User: What surface of the prophage protein does this antibody Fv cover?

Target: MALPYATWKVSDDKELKLRLTSLQATKVEEKIGANLLKMFMPAEGEAFALPPLKVMLLLTHGALQKFEHGLSFEDVSDLYDDYVDNGGDQAAFMADVILPMLQVSGFMPREKTSKKTPKKSKAKMEVVE

Starting Fv: VH: QVQLQQSGPRLVRPSQTLSLTCAISGDSVSSPRATWNWIRQSPSRGLEWLGYTLFIFGWSNDYAVSVKSRITVNPDTSRNQFTLQLNSVTPEDTALYYCARILVNYKSQYWGQGTLVTVSS VL: QSALTQPASVSGSPGQSITISCTGTSSDVVNYNYISWYQQHPDKAPKVLLYYVNKRPSGVSSRFSGSKSGNTASLTISGLQAEDQADYHCSSLPVFKRRVFGGGTKLTVL

Co-folded model of the target and the binder:
Amino acid sequence: MALPYATWKVSDDKELKLRLTSLQATKVEEKIGANLLKMFMPAEGEAFALPPLKVMLLLTHGALQKFEHGLSFEDVSDLYDDYVDNGGDQAAFMADVILPMLQVSGFMPREKTSKKTPKKSKAKMEVVE
Amino acid sequence: QVQLQQSGPRLVRPSQTLSLTCAISGDSVSSPRATWNWIRQSPSRGLEWLGYTLFIFGWSNDYAVSVKSRITVNPDTSRNQFTLQLNSVTPEDTALYYCARILVNYKSQYWGQGTLVTVSS
Amino acid sequence: QSALTQPASVSGSPGQSITISCTGTSSDVVNYNYISWYQQHPDKAPKVLLYYVNKRPSGVSSRFSGSKSGNTASLTISGLQAEDQADYHCSSLPVFKRRVFGGGTKLTVL
Repeated sequence: MALPYATWKVSDDKELKLRLTSLQATKVEEKIGANLLKMFMPAEGEAFALPPLKVMLLLTHGALQKFEHGLSFEDVSDLYDDYVDNGGDQAAFMADVILPMLQVSGFMPREKTSKKTPKKSKAKMEVVE
Repeated sequence: QVQLQQSGPRLVRPSQTLSLTCAISGDSVSSPRATWNWIRQSPSRGLEWLGYTLFIFGWSNDYAVSVKSRITVNPDTSRNQFTLQLNSVTPEDTALYYCARILVNYKSQYWGQGTLVTVSS
Repeated sequence: QSALTQPASVSGSPGQSITISCTGTSSDVVNYNYISWYQQHPDKAPKVLLYYVNKRPSGVSSRFSGSKSGNTASLTISGLQAEDQADYHCSSLPVFKRRVFGGGTKLTVL
């Protein structure tokens, strides 16, 4: 079974693989001087807000090291500029690249969730006439 | 395969609270890649996005400005469902209400069957 | 008023191509690639035809195509068929920005 990874489609002809290892995550935390997950936590009840671009690019640089060894932070910044030139933006980058990368890398926090099978209700989808 | 099943009253009196439930099968309401939305439809205003709940590093909500003072969307992880509460309803809140799961990357949307809610005395 | 403007109605004959427009009143609404299109027959829930401007979910006919230019997204239906008679909606529903639907367009197949 191949290791799960996320992808970054920078342009129609350039796609990169992303997986953030624990070693790279600690290196990113050292560079930003803060706990990584706090950069993504909104105040309760508020809309989710984008973290600073620098945080996103540092994460991306760290996540590229698994498959694209040798890329510098400046290379990642140049790739992001290409991404924007091809129709990307920071909101799309968060949704399409950063969040999937954090999920496949195991860094998404979870609320205590029910581990039980859902109770089967008798409700059925109605045919609307 | 995700399915959304709606339930709740079809008649609500003015000034009361409209409460609807959307039960989820095939996914978890705490899935970090999905938004859990309420959308309504009326002849005069068409489709209207009302609000969502979303779990990314914690629960977040966002609501349409037009209803923000009266709406709450709550997840319920123990029952794997989410609810709409709309306070102080008027006849203008009469609409067909839908719940919808919309992935953050938009590749997949699942809509509930719809619940027609009439607000009248 | 909707932040996305659609014509109230359009019509066409079987076999023709028709286009339904969806124009944003603000560039913030249409600047992003979060435009979706929905088909809705009477008494049915809306069905997604296109997402990300021009991507089709599995099972949607290639007769439906989409484009965007400036503040305007377009849905094109080629080879018009009687069953295409329905209401059509556009939306912009980004997670991190304002979420809106267009006012809807009634398509009549003559």

Advisor: It covers a largely hydrophobic patch of helices and loops, with some polar and acidic side chains. Every structure, gain, loss and unchanged result here is computed rather than measured. Numbering is sequential along each chain, and antibody residues are marked heavy or light.

User: What happens with heavy Phe57Tyr and Ser60Asp?

Advisor: Heavy Phe57 in CDR-H2 nestles among target Leu37, Phe40, Met41, Leu102, Phe107 and Met108, while heavy Ser60 meets target Pro42. The variant is predicted to bind far worse than the parent, meaning the best design so far. No reliable pose emerges. Burying a hydroxyl or adding a charge could each be costly.

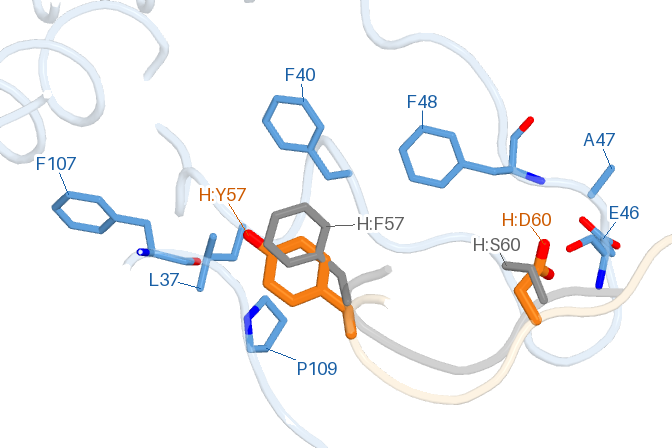
Heavy Phe57Tyr and Ser60Asp on the parent's pose, with old side chains gray, new ones orange and target residues, including Phe40 and Phe48, blue. The close-ups each come from a single predicted structure, whose polar contacts are dashed; the discussion ignores those that don't recur across predictions.

User: And heavy Trp36Arg with light Tyr32Leu?

Advisor: These CDR-H1 and CDR-L1 residues have no stable target contact. The variant outperforms the parent in silico and replaces it. Neither new residue steadily engages the target, but the pose shifts and heavy Arg101 gains a salt bridge to target Glu111. The benefit seems indirect and could come from either change.

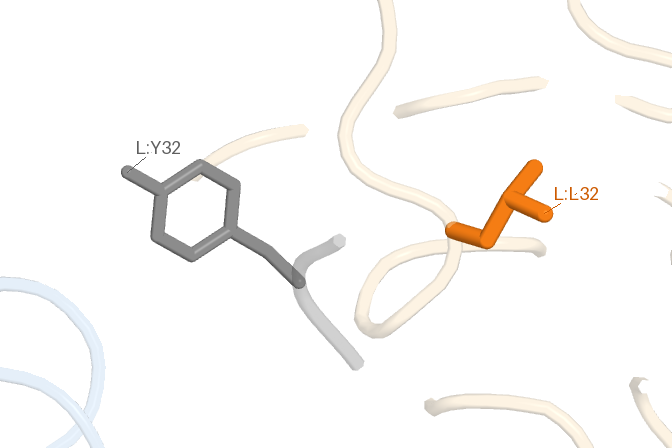
Light Tyr32Leu, with the old binder superimposed on the new pose.

User: What about light Phe96Ser?

Advisor: This CDR-L3 ring rests against target Phe48, Leu50 and Met94. The change is predicted to be severely damaging. The Fv cannot be placed confidently, probably because serine is too small and polar for that hydrophobic surface.

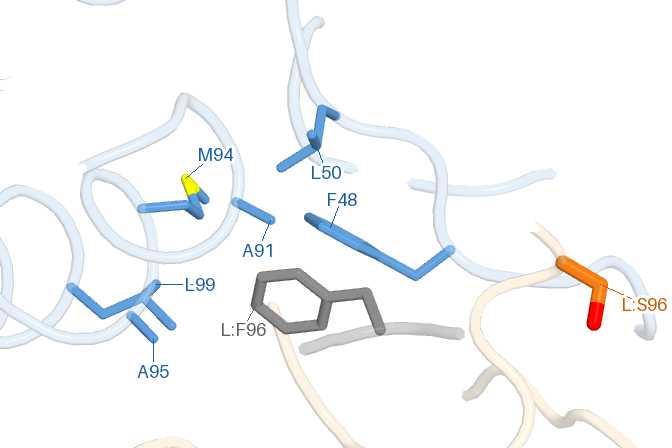
Light Phe96Ser on the parent's pose, near target Phe48, Leu50 and Met94.

User: How do heavy Ile56Leu and Gly58Pro fare?

Advisor: In CDR-H2, heavy Ile56 contacts target Phe48 and Leu99, and heavy Gly58 grazes target Pro42. Together the changes are predicted to impair binding greatly, leaving no dependable pose. Leucine's different branching may fit poorly, or proline may distort the loop.

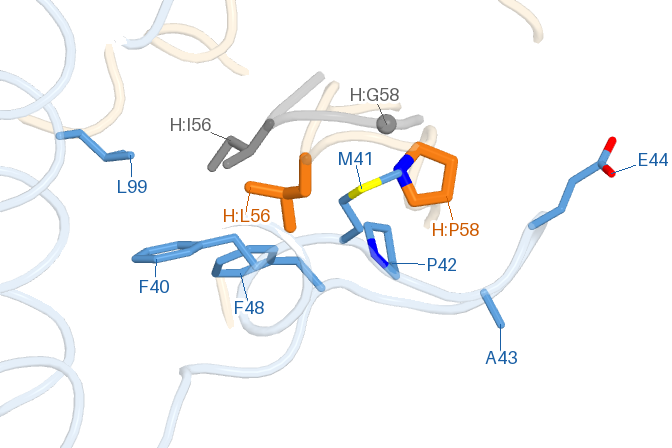
Heavy Ile56Leu and Gly58Pro on the parent's pose, near target Pro42, Phe48 and Leu99.

User: What does heavy Tyr106Gly do?

Advisor: This CDR-H3 tyrosine makes no lasting target contact. Its replacement is predicted to improve binding and is carried forward. Glycine has no steady partner either, but the pose moves. The contacts don't explain the gain.

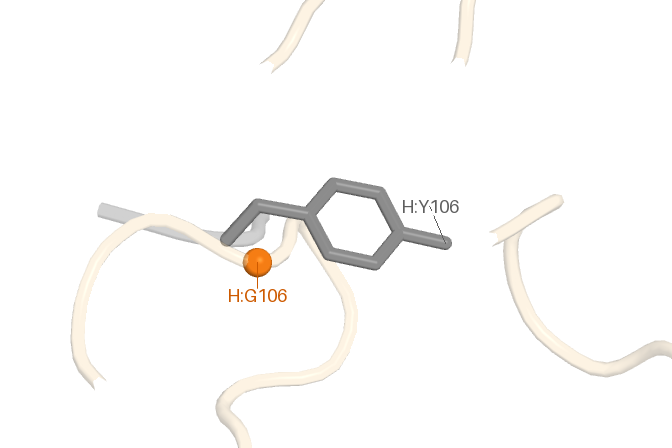
The site of heavy Tyr106Gly.

User: And heavy Ala34Val?

Advisor: The alanine, in CDR-H1, has no consistent partner on the target. The change is predicted to be advantageous, so this variant becomes the parent. Valine also lacks a partner, but light Phe96 now reaches target Ala95, perhaps through adjusted loop packing.

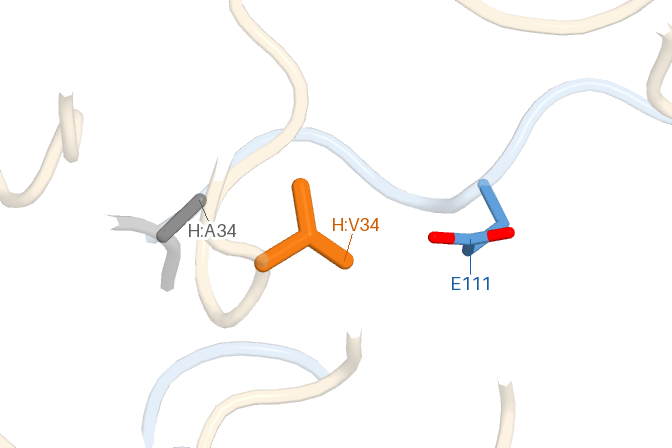
Heavy Ala34Val, with target Glu111.

User: How about heavy Ser60Arg?

Advisor: The serine now lies against target Pro42, Ala47 and Phe48. The variant underperforms badly in silico and yields no trustworthy pose. A long, charged side chain probably crowds this spot.

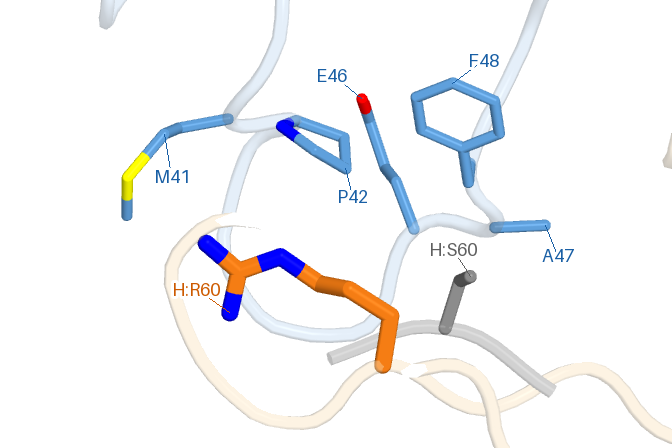
Heavy Ser60Arg beside target Pro42, Ala47 and Phe48.

User: What comes of heavy Pro32Ile with light Phe96Glu?

Advisor: Heavy Pro32 in CDR-H1 touches target Met108, and light Phe96 covers target Phe48, Leu50, Met94 and Ala95. The pair is predicted to be highly damaging, and its pose is uncertain. A carboxylate on that hydrophobic surface is a likely cause, but the cost of losing the proline is unknown.

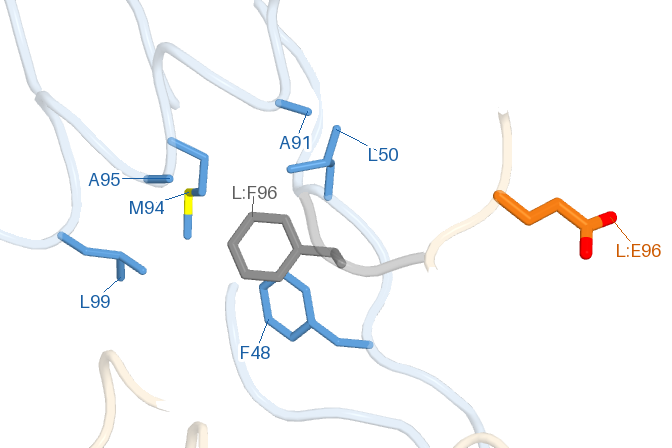
Light Phe96Glu on the parent's pose, near target Phe48, Leu50 and Met94.

User: And heavy Arg33Ala with light Val29Asp?

Advisor: Heavy Arg33 in CDR-H1 lies along target Leu99 and Pro100 and hydrogen-bonds to target Gln103. Light Val29 in CDR-L1 has no regular contact. The changes are predicted to be tolerated, with no clear gain, and the parent stays. Alanine keeps only target Leu99, aspartate gains no partner, and light Phe96 loses target Ala95. The lost contacts apparently contribute little.

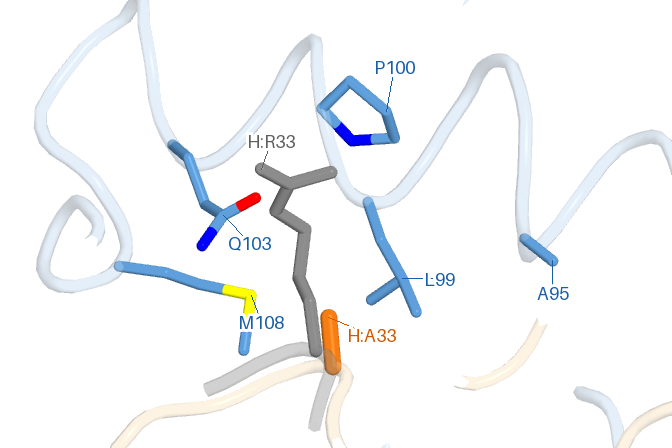
Heavy Arg33Ala near target Leu99, Pro100 and Gln103.

User: What about light Tyr34Met?

Advisor: This CDR-L1 tyrosine hydrogen-bonds to target Asp89. The variant is predicted to bind worse. Methionine only brushes target Ala91, the pose shifts, and heavy Ser60 loses its contacts. New ones, including a hydrogen bond from light Asn33 to target Asp89, seem not to compensate.

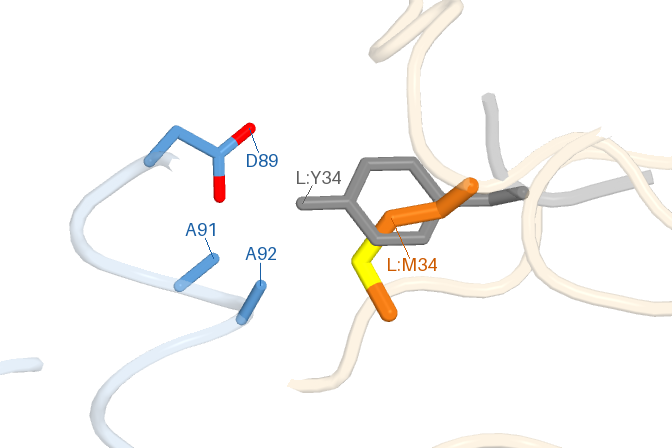
Light Tyr34Met near target Asp89, Ala91 and Ala92.

User: And light Leu93Trp?

Advisor: This CDR-L3 leucine has no persistent target contact. The change is predicted to be neutral and is not kept. Tryptophan finds no steady partner either, and new backbone hydrogen bonds from heavy Asn61 to target Glu46 and Ala47 bring no evident benefit.

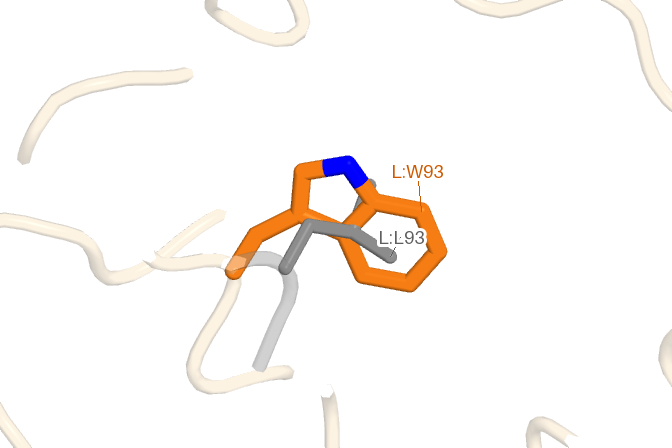
The site of light Leu93Trp.

User: How does heavy Gly58Ala compare?

Advisor: The glycine just skims target Pro42. In silico the variant roughly matches the parent, which stays. Alanine lightly touches target Met41 and Pro42, while heavy Ser60 loses target Phe48. A methyl group appears to fit.

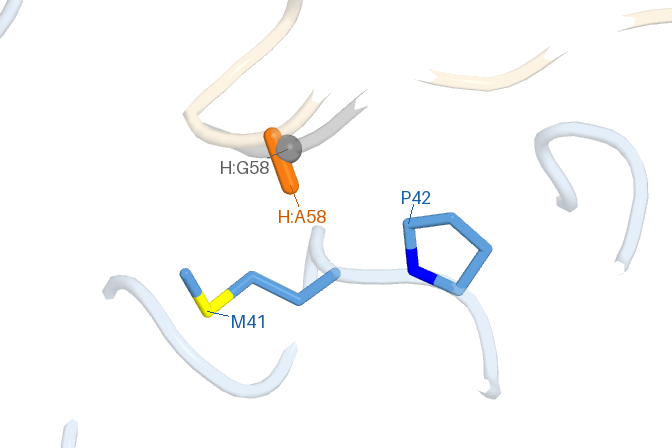
Heavy Gly58Ala beside target Met41 and Pro42.

User: What about heavy Ile56Phe?

Advisor: The isoleucine sits against target Phe48 and Leu99. This variant is predicted to bind much worse. Phenylalanine touches the same residues, so contacts alone don't explain it, though the ring may be too bulky.

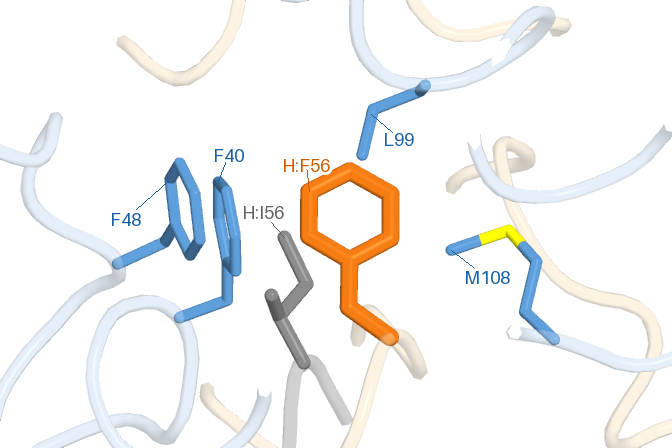
Heavy Ile56Phe near target Phe48 and Leu99.

User: And heavy Ser60Lys with heavy Val104Phe?

Advisor: The serine meets target Pro42, Ala47 and Phe48, and the CDR-H3 valine meets target Ala95. The pair is predicted to impair binding sharply. Lysine loses target Ala47, phenylalanine adds target Leu99, and the shifted pose separates heavy Leu54 from target Phe48. Either larger side chain could be displacing the Fv.

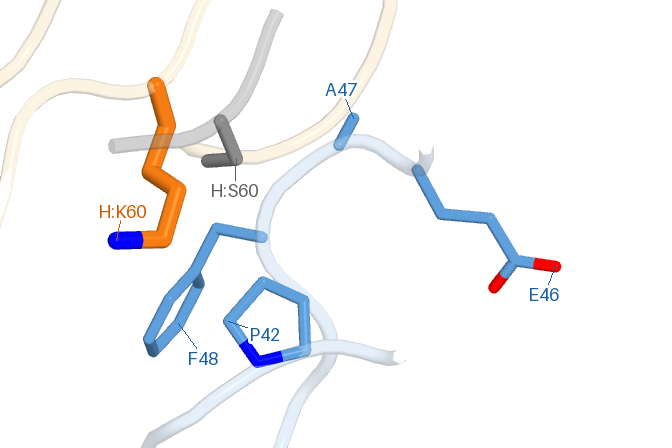
Heavy Ser60Lys near target Pro42, Ala47 and Phe48.

User: What does heavy Arg33Ala do alone?

Advisor: The arginine contacts target Leu99, Pro100 and Gln103. The variant performs about level with the parent in silico and is not kept. The pose moves and alanine touches only target Leu99, so the hydrogen bond looks dispensable.

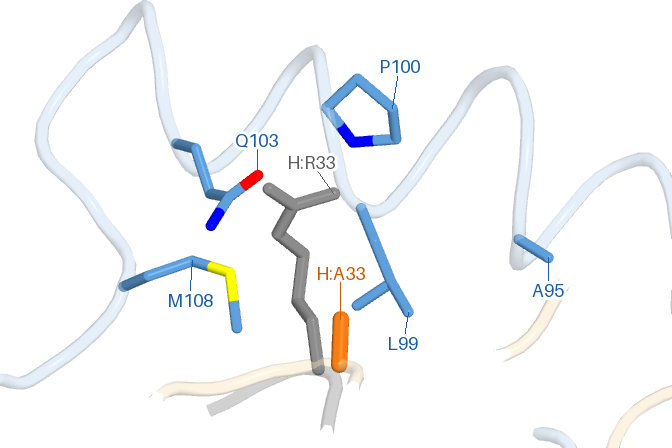
Heavy Arg33Ala with target Leu99, Pro100 and Gln103.

User: How about heavy Phe57Gln?

Advisor: The ring sits among target Leu37, Phe40, Leu102, Phe107 and Met108. Glutamine is predicted to be very damaging, with no convincing pose. A polar amide presumably suits this hydrophobic pocket poorly.

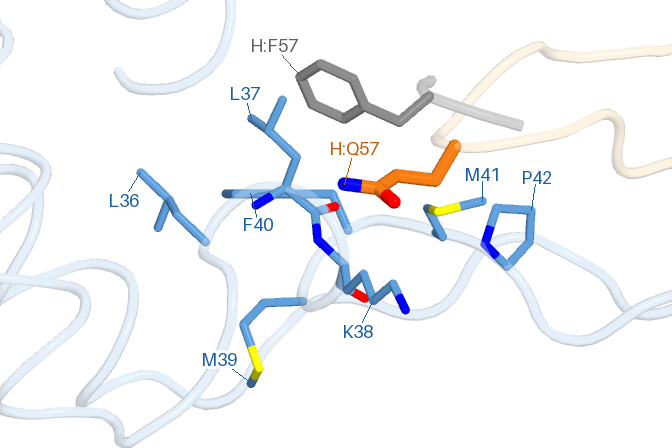
Heavy Phe57Gln on the parent's pose, near target Leu37 and Phe40.

User: And light Tyr52Asn?

Advisor: This CDR-L2 tyrosine leans on target Asp96 and hydrogen-bonds to it. The variant underperforms by a wide margin in silico. Asparagine, probably too short, loses the contact, the pose shifts, and light Val95 leaves target Ala95.

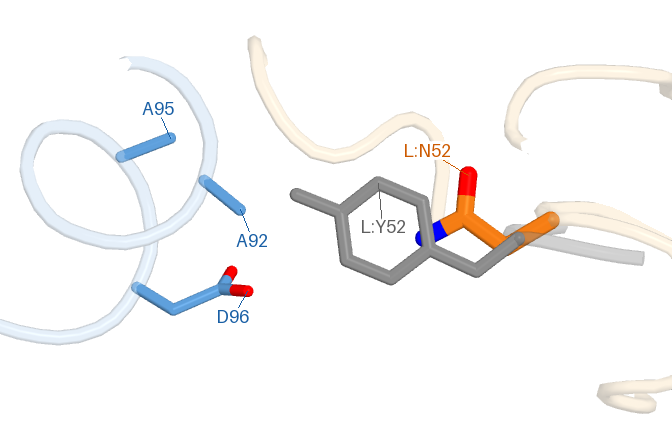
Light Tyr52Asn near target Ala92, Ala95 and Asp96.

User: Which design is best overall?

Advisor: The one carrying heavy Ala34Val, Trp36Arg and Tyr106Gly with light Tyr32Leu. It is predicted to bind far better than the start, with moderate confidence in its interface.

Sequence: VH: QVQLQQSGPRLVRPSQTLSLTCAISGDSVSSPRVTRNWIRQSPSRGLEWLGYTLFIFGWSNDYAVSVKSRITVNPDTSRNQFTLQLNSVTPEDTALYYCARILVNGKSQYWGQGTLVTVSS VL: QSALTQPASVSGSPGQSITISCTGTSSDVVNLNYISWYQQHPDKAPKVLLYYVNKRPSGVSSRFSGSKSGNTASLTISGLQAEDQADYHCSSLPVFKRRVFGGGTKLTVL

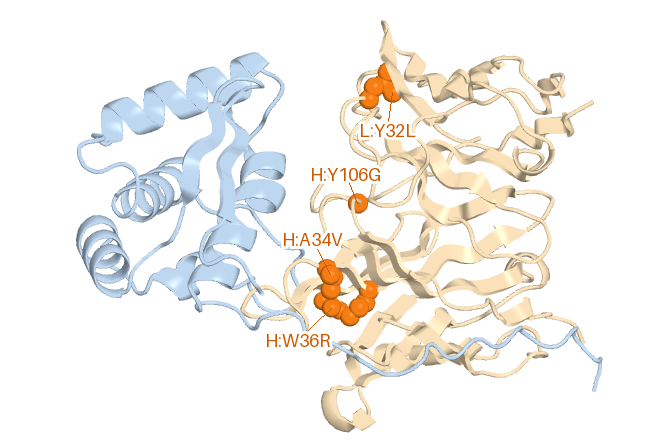
The final complex, with target pale blue, binder pale orange and changed side chains as orange spheres.

User: What does this target want from a binder?

Advisor: The predictions favor a hydrophobic core: heavy Phe57 in the pocket around target Phe40, with heavy Ile56 and light Phe96 against target Phe48. They also favor light Tyr34 and Tyr52 hydrogen-bonding to target Asp89 and Asp96, and small residues at heavy 58 and 60. Heavy Arg33 looks replaceable, and the gains come from positions without steady contact. The predictions disfavor polar replacements for the core phenylalanines, a ring at heavy 56, and bulk or charge at heavy 60.